The target was small ribosomal subunit protein uS11.

Target sequence: MAKDATRIRRRERKNIASGIAHVNSSFNNTTITITDAQGNAIAWSSAGTMGFKGSRKSTPYAAQVAAEDVAKKAQEHGMRTLEVEVAGPGSGRESALRALQAAGFTVTSIRDVTTIPHNGCRPRKRRRV

Starting binder sequence: GKERRKRVFRMVDEIYERASKYQEAEDDDEEIEVFTREELERFAKILEAAMKDDMFDGAEKFEFRNVLIIVKTFLRMLDQ

In silico complex, binder last:
């Protein structure tokens, strides 16, 4: 039985010296995706894939573990510098940043993008402030 | 509502788990069974709908955007 619809070619290692780490620390999970400047994903990890369950997926420790994992994967592509974008409540963001720096990345900038979507469309429900 | 919310997050976890198999596949596997095109297209549609759904907050929607980046990367790989 052929499974040609499920085959994906083995990834080629590229020399990608710089990229963007998209760190998301929601109440449900901690996820980290590293992309190149064009936004193509080159490495990713999450607290869930590291074995954390439930509320532990959004802890500082889970963020550290996920960041260590994704850092190793990005370094296989020769990556040395990162811009960091963080979103979410923030409890794991410092831990993730420290782990990326401890892995040897030069972090050139840090942005909190929690409430700045690309599309500025009006929300469905207004809140008075 | 609550069941759909749970299904979306389980799908996100599944995507990460299966995508991690691709990342962990060193030189031992030349072609890796990770996703079909049909699955990836379905995941993309669900993620895009979830990003517009008011049941999810901004941080959750940002998580879905990050997952969608991964899904679209795999779709591009299949197109090569």
């Amino acid at each position: 039985m052929a499974k040609d619809a499920t085959r994906i070619r083995r990834r080629e290692r590229k020399n990608i010296a710089s990229g963007i780490a998209h760190v998301n620390s929601s109440f449900n999970n901690t996820t980290i995706t590293i992309t190149d400047a064009q936004g193509n994903a080159i490495a990713w990890s999450s607290a869930g894939t590291m074995g954390f369950k439930g509320s532990r997926k959004s802890t500082p420790y889970a963020a550290q573990v996920a960041a260590e994992d994704v850092a190793k994967k990005a370094q296989e592509h020769g990556m040395r510098t990162l811009e960091v974008e963080v979103a979410g409540p923030g409890s794991g963001r410092e831990s993730a940043l420290r782990a990326l720096q401890a892995a040897g990345f030069t972090v050139t900038s840090i942005r909190d993008v929690t409430t700045i979507p690309h599309n500025g469309c009006r929300p469905r429900k207004r809140r008075r402030v | 509502g609550k069941e759909r919310r749970k299904r979306v997050f389980r799908m996100v976890d599944e995507i990460y788990e299966r995508a991690s198999k691709y990342q962990e596949a060193e030189d031992d596997d030349e072609e890796i069974e990770v996703f079909t095109r049909e699955e990836l297209e379905r995941f993309a549609k669900i993620l895009e709908a979830a990003m517009k759904d008011d049941m999810f907050d901004g941080a959750e929607k940002f998580e879905f955007r990050n997952v969608l980046i991964i899904v679209k990367t795999f779709l591009r790989m299949l197109d090569q």

All structures and binding outcomes described here were computed predictions, not measurements.

The first design made the binder replacements S20→Q/D27→L in helix 1, where S20 grazed target W44 and T49 and D27 formed a salt bridge with target R10. It ranked better than the start and became the best design so far. Q20 made only light contacts, while L27 lay against target R11, E12 and R13. Leucine may have suited the nonpolar stems of these charged side chains, though either replacement could have been responsible.

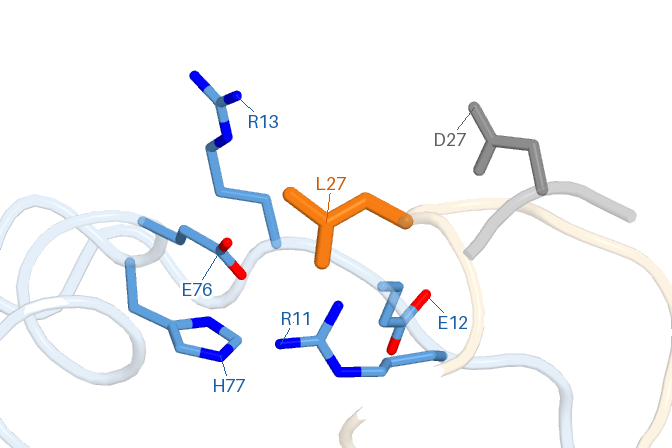
D27→L near target R11, E12 and R13, with the old side chain gray and overlaid on the new pose, the new one orange and target residues blue. Throughout, dashed lines are the polar contacts of just the one model drawn; some don't hold up in repeat predictions, and the text doesn't count them.

Next came L27→Y/N66→F, changing that leucine and a helix 3 asparagine hydrogen-bonded to target T31 and the backbone of target H22. The design scored below the best so far. Y27 added hydrogen bonds to target R11 and E76, but F66 merely rested on target H22. Losing the asparagine's bonds may have outweighed the additions.

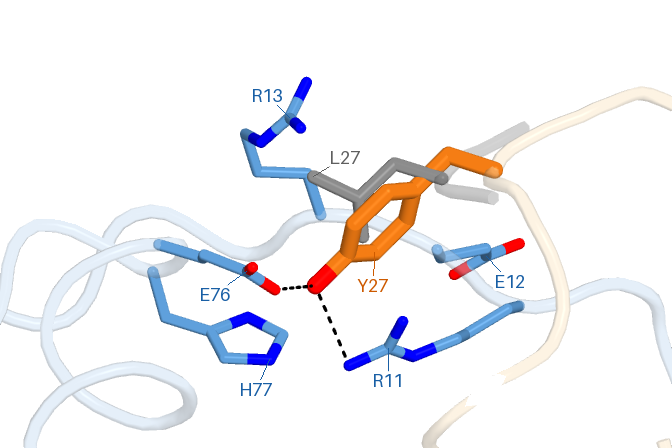
L27→Y beside target R11, E12, R13 and E76.

A59→Q/N66→Y altered the same asparagine along with A59, which touched target S26 and bonded through its backbone to target N24. This pair ranked worse. Q59 reached target G88, while Y66 leaned on target H22 without hydrogen bonding. An aromatic ring seemed a poor match for position 66, although it was never tested alone.

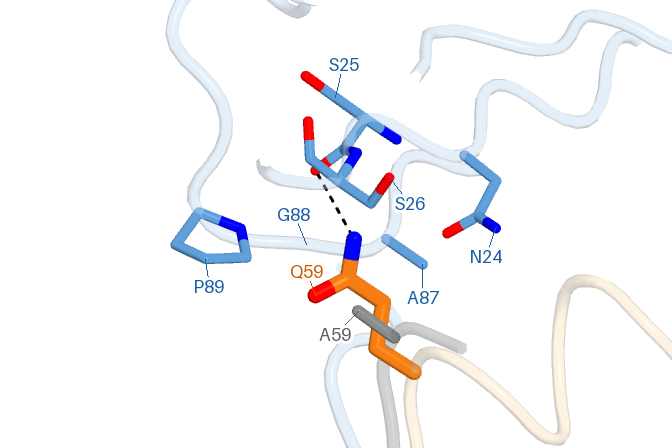
A59→Q with target N24, S26 and G88.

In R5→T/T36→L, the old arginine brushed target N28 and the loop threonine sat against target T6. The ranking hardly moved, and neither replacement was kept. T5 had no lasting contact and L36 met target D4 instead, suggesting that these positions contributed little.

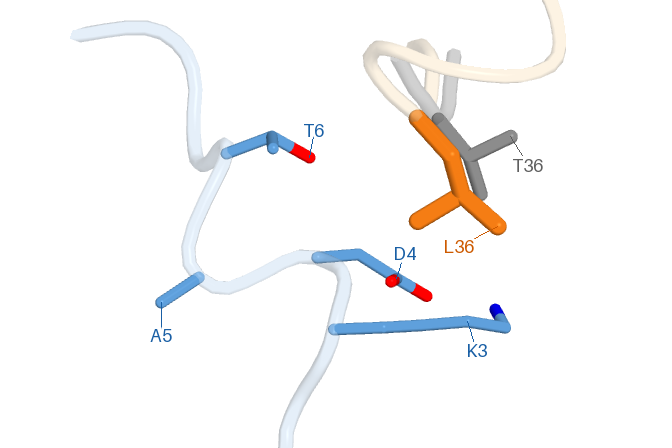
T36→L alongside target K3, D4, A5 and T6.

R37→Y/F74→I changed a helix 2 arginine, bonded backbone to backbone with target A5, and a helix 3 phenylalanine lying against target I8 and W44. The result ranked worse. Neither new residue held a contact, and the binder shifted on the target. Isoleucine probably lacked the ring's reach into this hydrophobic patch, though the lost backbone bond may also have mattered.

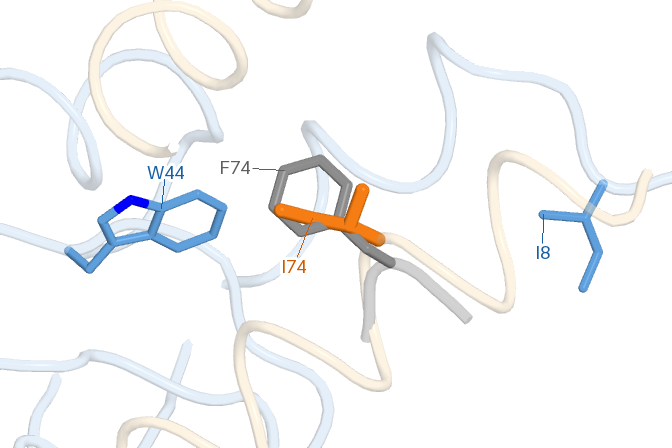
F74→I with target I8 and W44.

A19→M/Q23→L replaced two helix 1 residues resting on target W44. Q23 also hydrogen-bonded to that tryptophan's backbone, touched target K73 and bonded through its own backbone to target R11. The design scored far below the best so far. It could not be placed reliably on the target, so its contacts were unknown. Methionine may have crowded a space sized for alanine, and leucine's side chain could not supply glutamine's hydrogen bond.

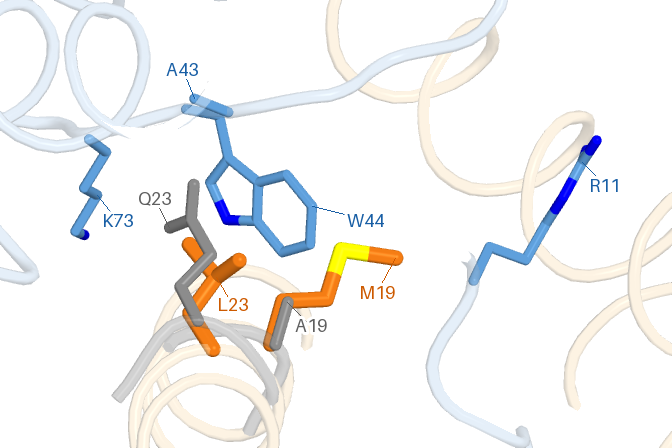
A19→M/Q23→L near target R11, W44 and K73.

Q23→N/A25→E shortened that glutamine and replaced an alanine whose backbone also bonded to target R11. It ranked far worse. N23 retained the contacts with target W44 and K73, but positions 23, 25 and 27 all let go of target R11, with the E25 backbone bonding to target R10 instead. The shorter amide may have drawn the helix out of place, although the glutamate could have shared the blame.

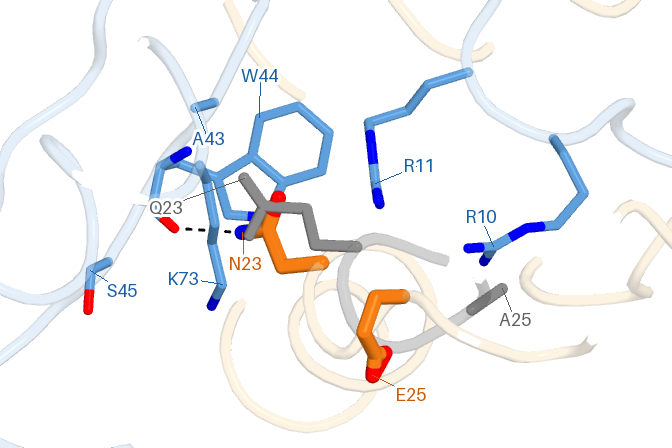
Q23→N/A25→E among target R10, R11, W44 and K73.

In helix 3, A59→V/F62→H changed the alanine beside target S26 and a phenylalanine touching target A87, V113 and I116. This design scored above the best so far and took its place. V59 preserved the alanine's contacts and added target G88, while H62 stayed on target A87 and hydrogen-bonded to target N24. A snugger fit, a ring capable of polar bonding, or both could have explained the gain.

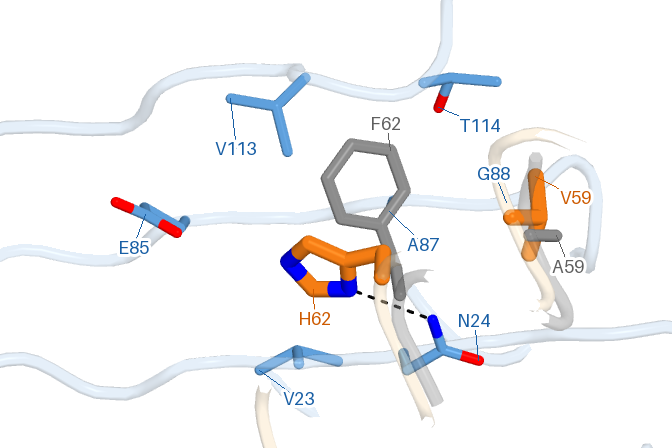
A59→V/F62→H with target N24, E85, A87 and G88.

E63→L/I70→L followed. E63 had skimmed target N24, N29 and T31, and I70 had pressed against target T33 and W44. The design ranked about level and was set aside. L63 settled on target T31, while L70 held target W44 but lost target T33, so small gains and losses in packing perhaps cancelled.

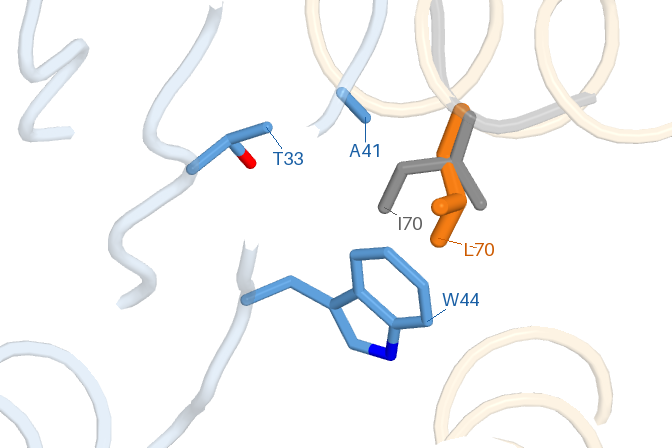
I70→L beside target T33, A41 and W44.

L27→E/V59→L exchanged the leucine lying on target R11 and R13 and the valine on target S26 and G88. It scored below the best design so far. L59 touched more of the target, but E27 found no stable partner despite the nearby arginines. As with the original aspartate, an acid seemed less useful at 27 than leucine, though position 59 may also have been overfilled.

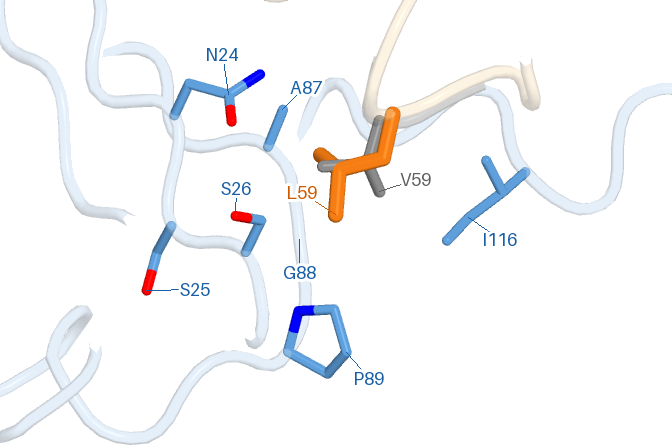
V59→L near target N24, S26, A87 and G88.

With Y16→M/D28→A, helix 1 traded a tyrosine resting on target T31 and an aspartate grazing target R10 and R11. The design ranked better, and both replacements were carried forward. M16 made only glancing contacts and A28 none that lasted, so their own contacts did not explain the result. The benefit may have been indirect: binder E26 and E31 gained salt bridges to target R11 and R7, respectively, and binder Q20 bonded to the backbone of target T49.

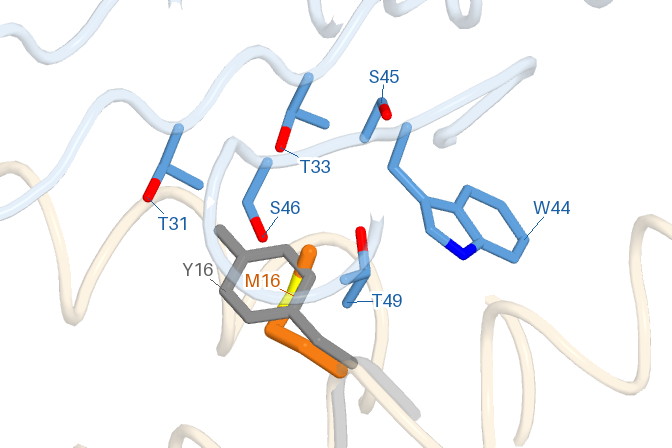
Y16→M with target T31, W44, S46 and T49.

E17→R/D29→G involved a glutamate just touching target T49 and a loop aspartate with no regular partner. It scored much the same and was not adopted. R17 likewise only brushed target T49, and G29 grazed target R10, consistent with both lying at the fringe of the interface.

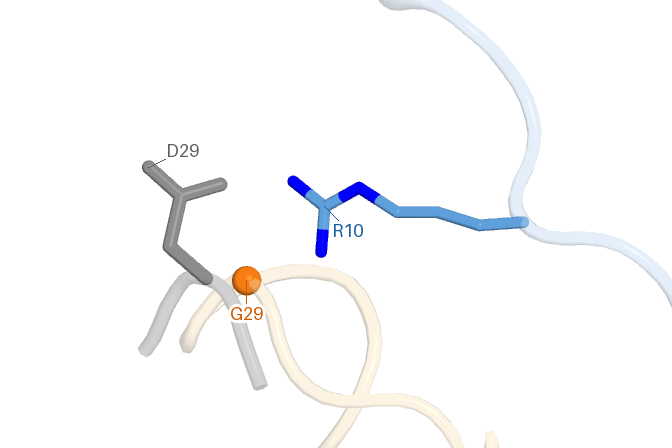
D29→G near target R10.

Q20→L/E63→Y replaced the glutamine bonded to target T49 and the glutamate skimming target T31. This combination ranked worse. L20 still touched target T49 but could not bond to its backbone. Y63 lay on target T31, while binder N66 lost its contacts with target H22 and T33. Either the missing bond at 20 or tyrosine's bulk may have been costly.

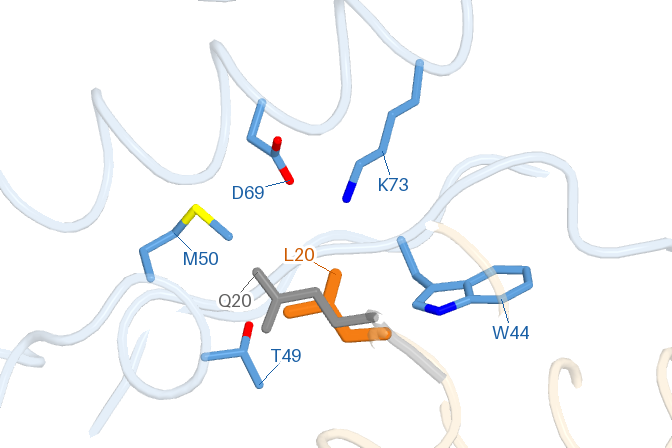
Q20→L among target W44, T49, M50 and K73.

In D13→E/D57→S, the helix 1 aspartate had no persistent contact and the loop aspartate lightly touched target P117. The ranking was essentially unchanged, so both aspartates stayed. The longer E13 formed a salt bridge with target K57, and S57 held no contact. An exposed ion pair often adds little, which may have been the case here.

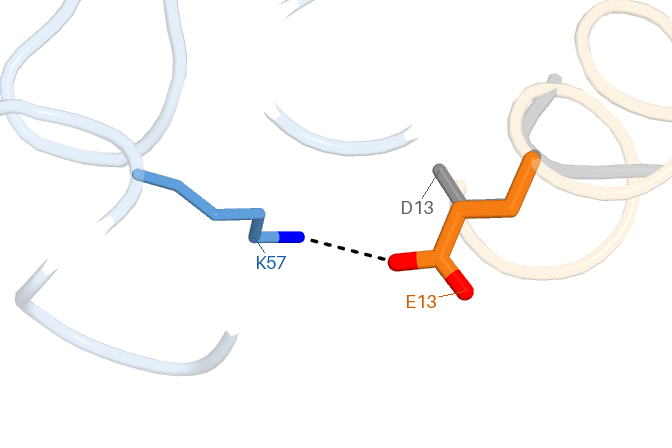
D13→E with target K57.

Q20→K/D57→T changed the same loop aspartate and the glutamine bonded to target T49. It roughly tied with the best design so far and was not kept. T57 had no stable partner, but K20 preserved both the packing and the bond to the target backbone. Set beside the leucine result, this suggested that position 20 favored a long hydrogen-bond donor.

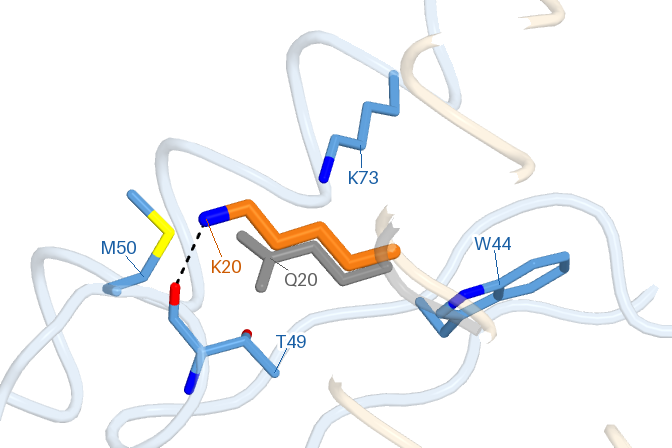
Q20→K beside target W44, T49, M50 and K73.

I32→V/N66→L altered a loop isoleucine grazing target T6 and R7 and the asparagine that bonded to target H22 and touched target T33. It scored on a par with the best so far, which stayed in place. V32 remained peripheral, while L66 nestled against target H22, N24 and T31 and bonded through its backbone to target T33. Leucine apparently compensated for the lost amide in a way the aromatic rings had not.

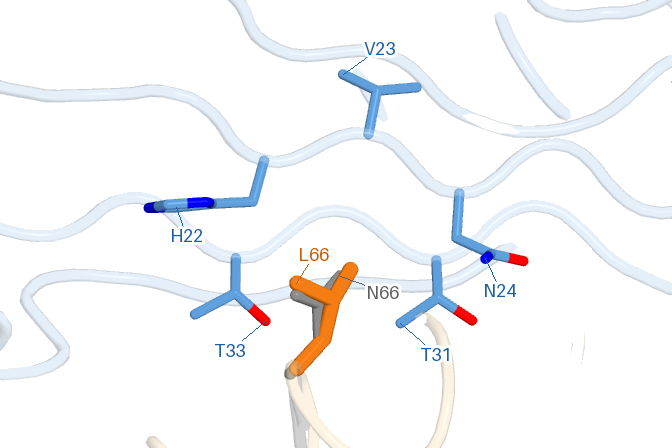
N66→L with target H22, N24, T31 and T33.

The best design overall carried Y16→M/S20→Q/D27→L/D28→A/A59→V/F62→H. It ranked far better than the start, and its interface was predicted with confidence.

Final binder sequence: GKERRKRVFRMVDEIMERAQKYQEAELADEEIEVFTREELERFAKILEAAMKDDMFDGVEKHEFRNVLIIVKTFLRMLDQ

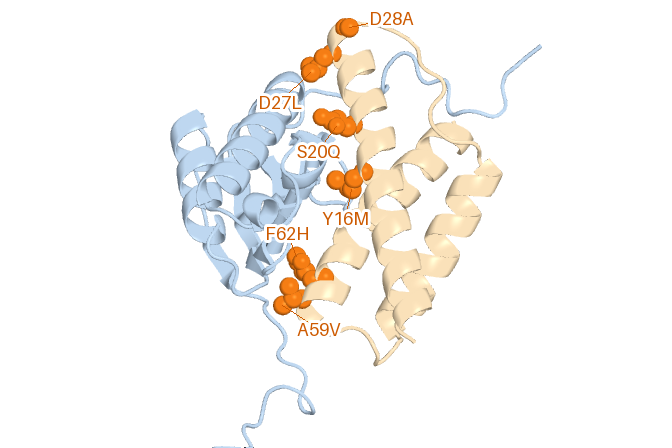
The whole final complex, with the target pale blue, the binder pale orange and side chains that differ from the start as orange spheres.

Taken together, the predictions favored a binder that surrounded target W44 from helices 1 and 3, using a small A19, aromatic Y22 and F74, an aliphatic residue at 70, and Q23 bonded to the tryptophan's backbone. In helix 1 they also favored a long hydrogen-bond donor at 20 and leucine at 27, with M16 and A28 accompanying salt bridges from binder E26 and E31 to target arginines. Along the target's strands, they preferred valine at 59 paired with histidine at 62, which ultimately bonded to target N24 and E85, and accepted asparagine or leucine at 66.

Because replacements came in pairs, the individual warnings remained inferences. The lowest-ranking designs replaced Q23, together with A19 or A25. The predictions also disfavored designs with an aromatic ring at 63 or 66, glutamate or tyrosine at 27, leucine at 20, a side chain larger than valine at 59, or the joint loss of R37 and F74.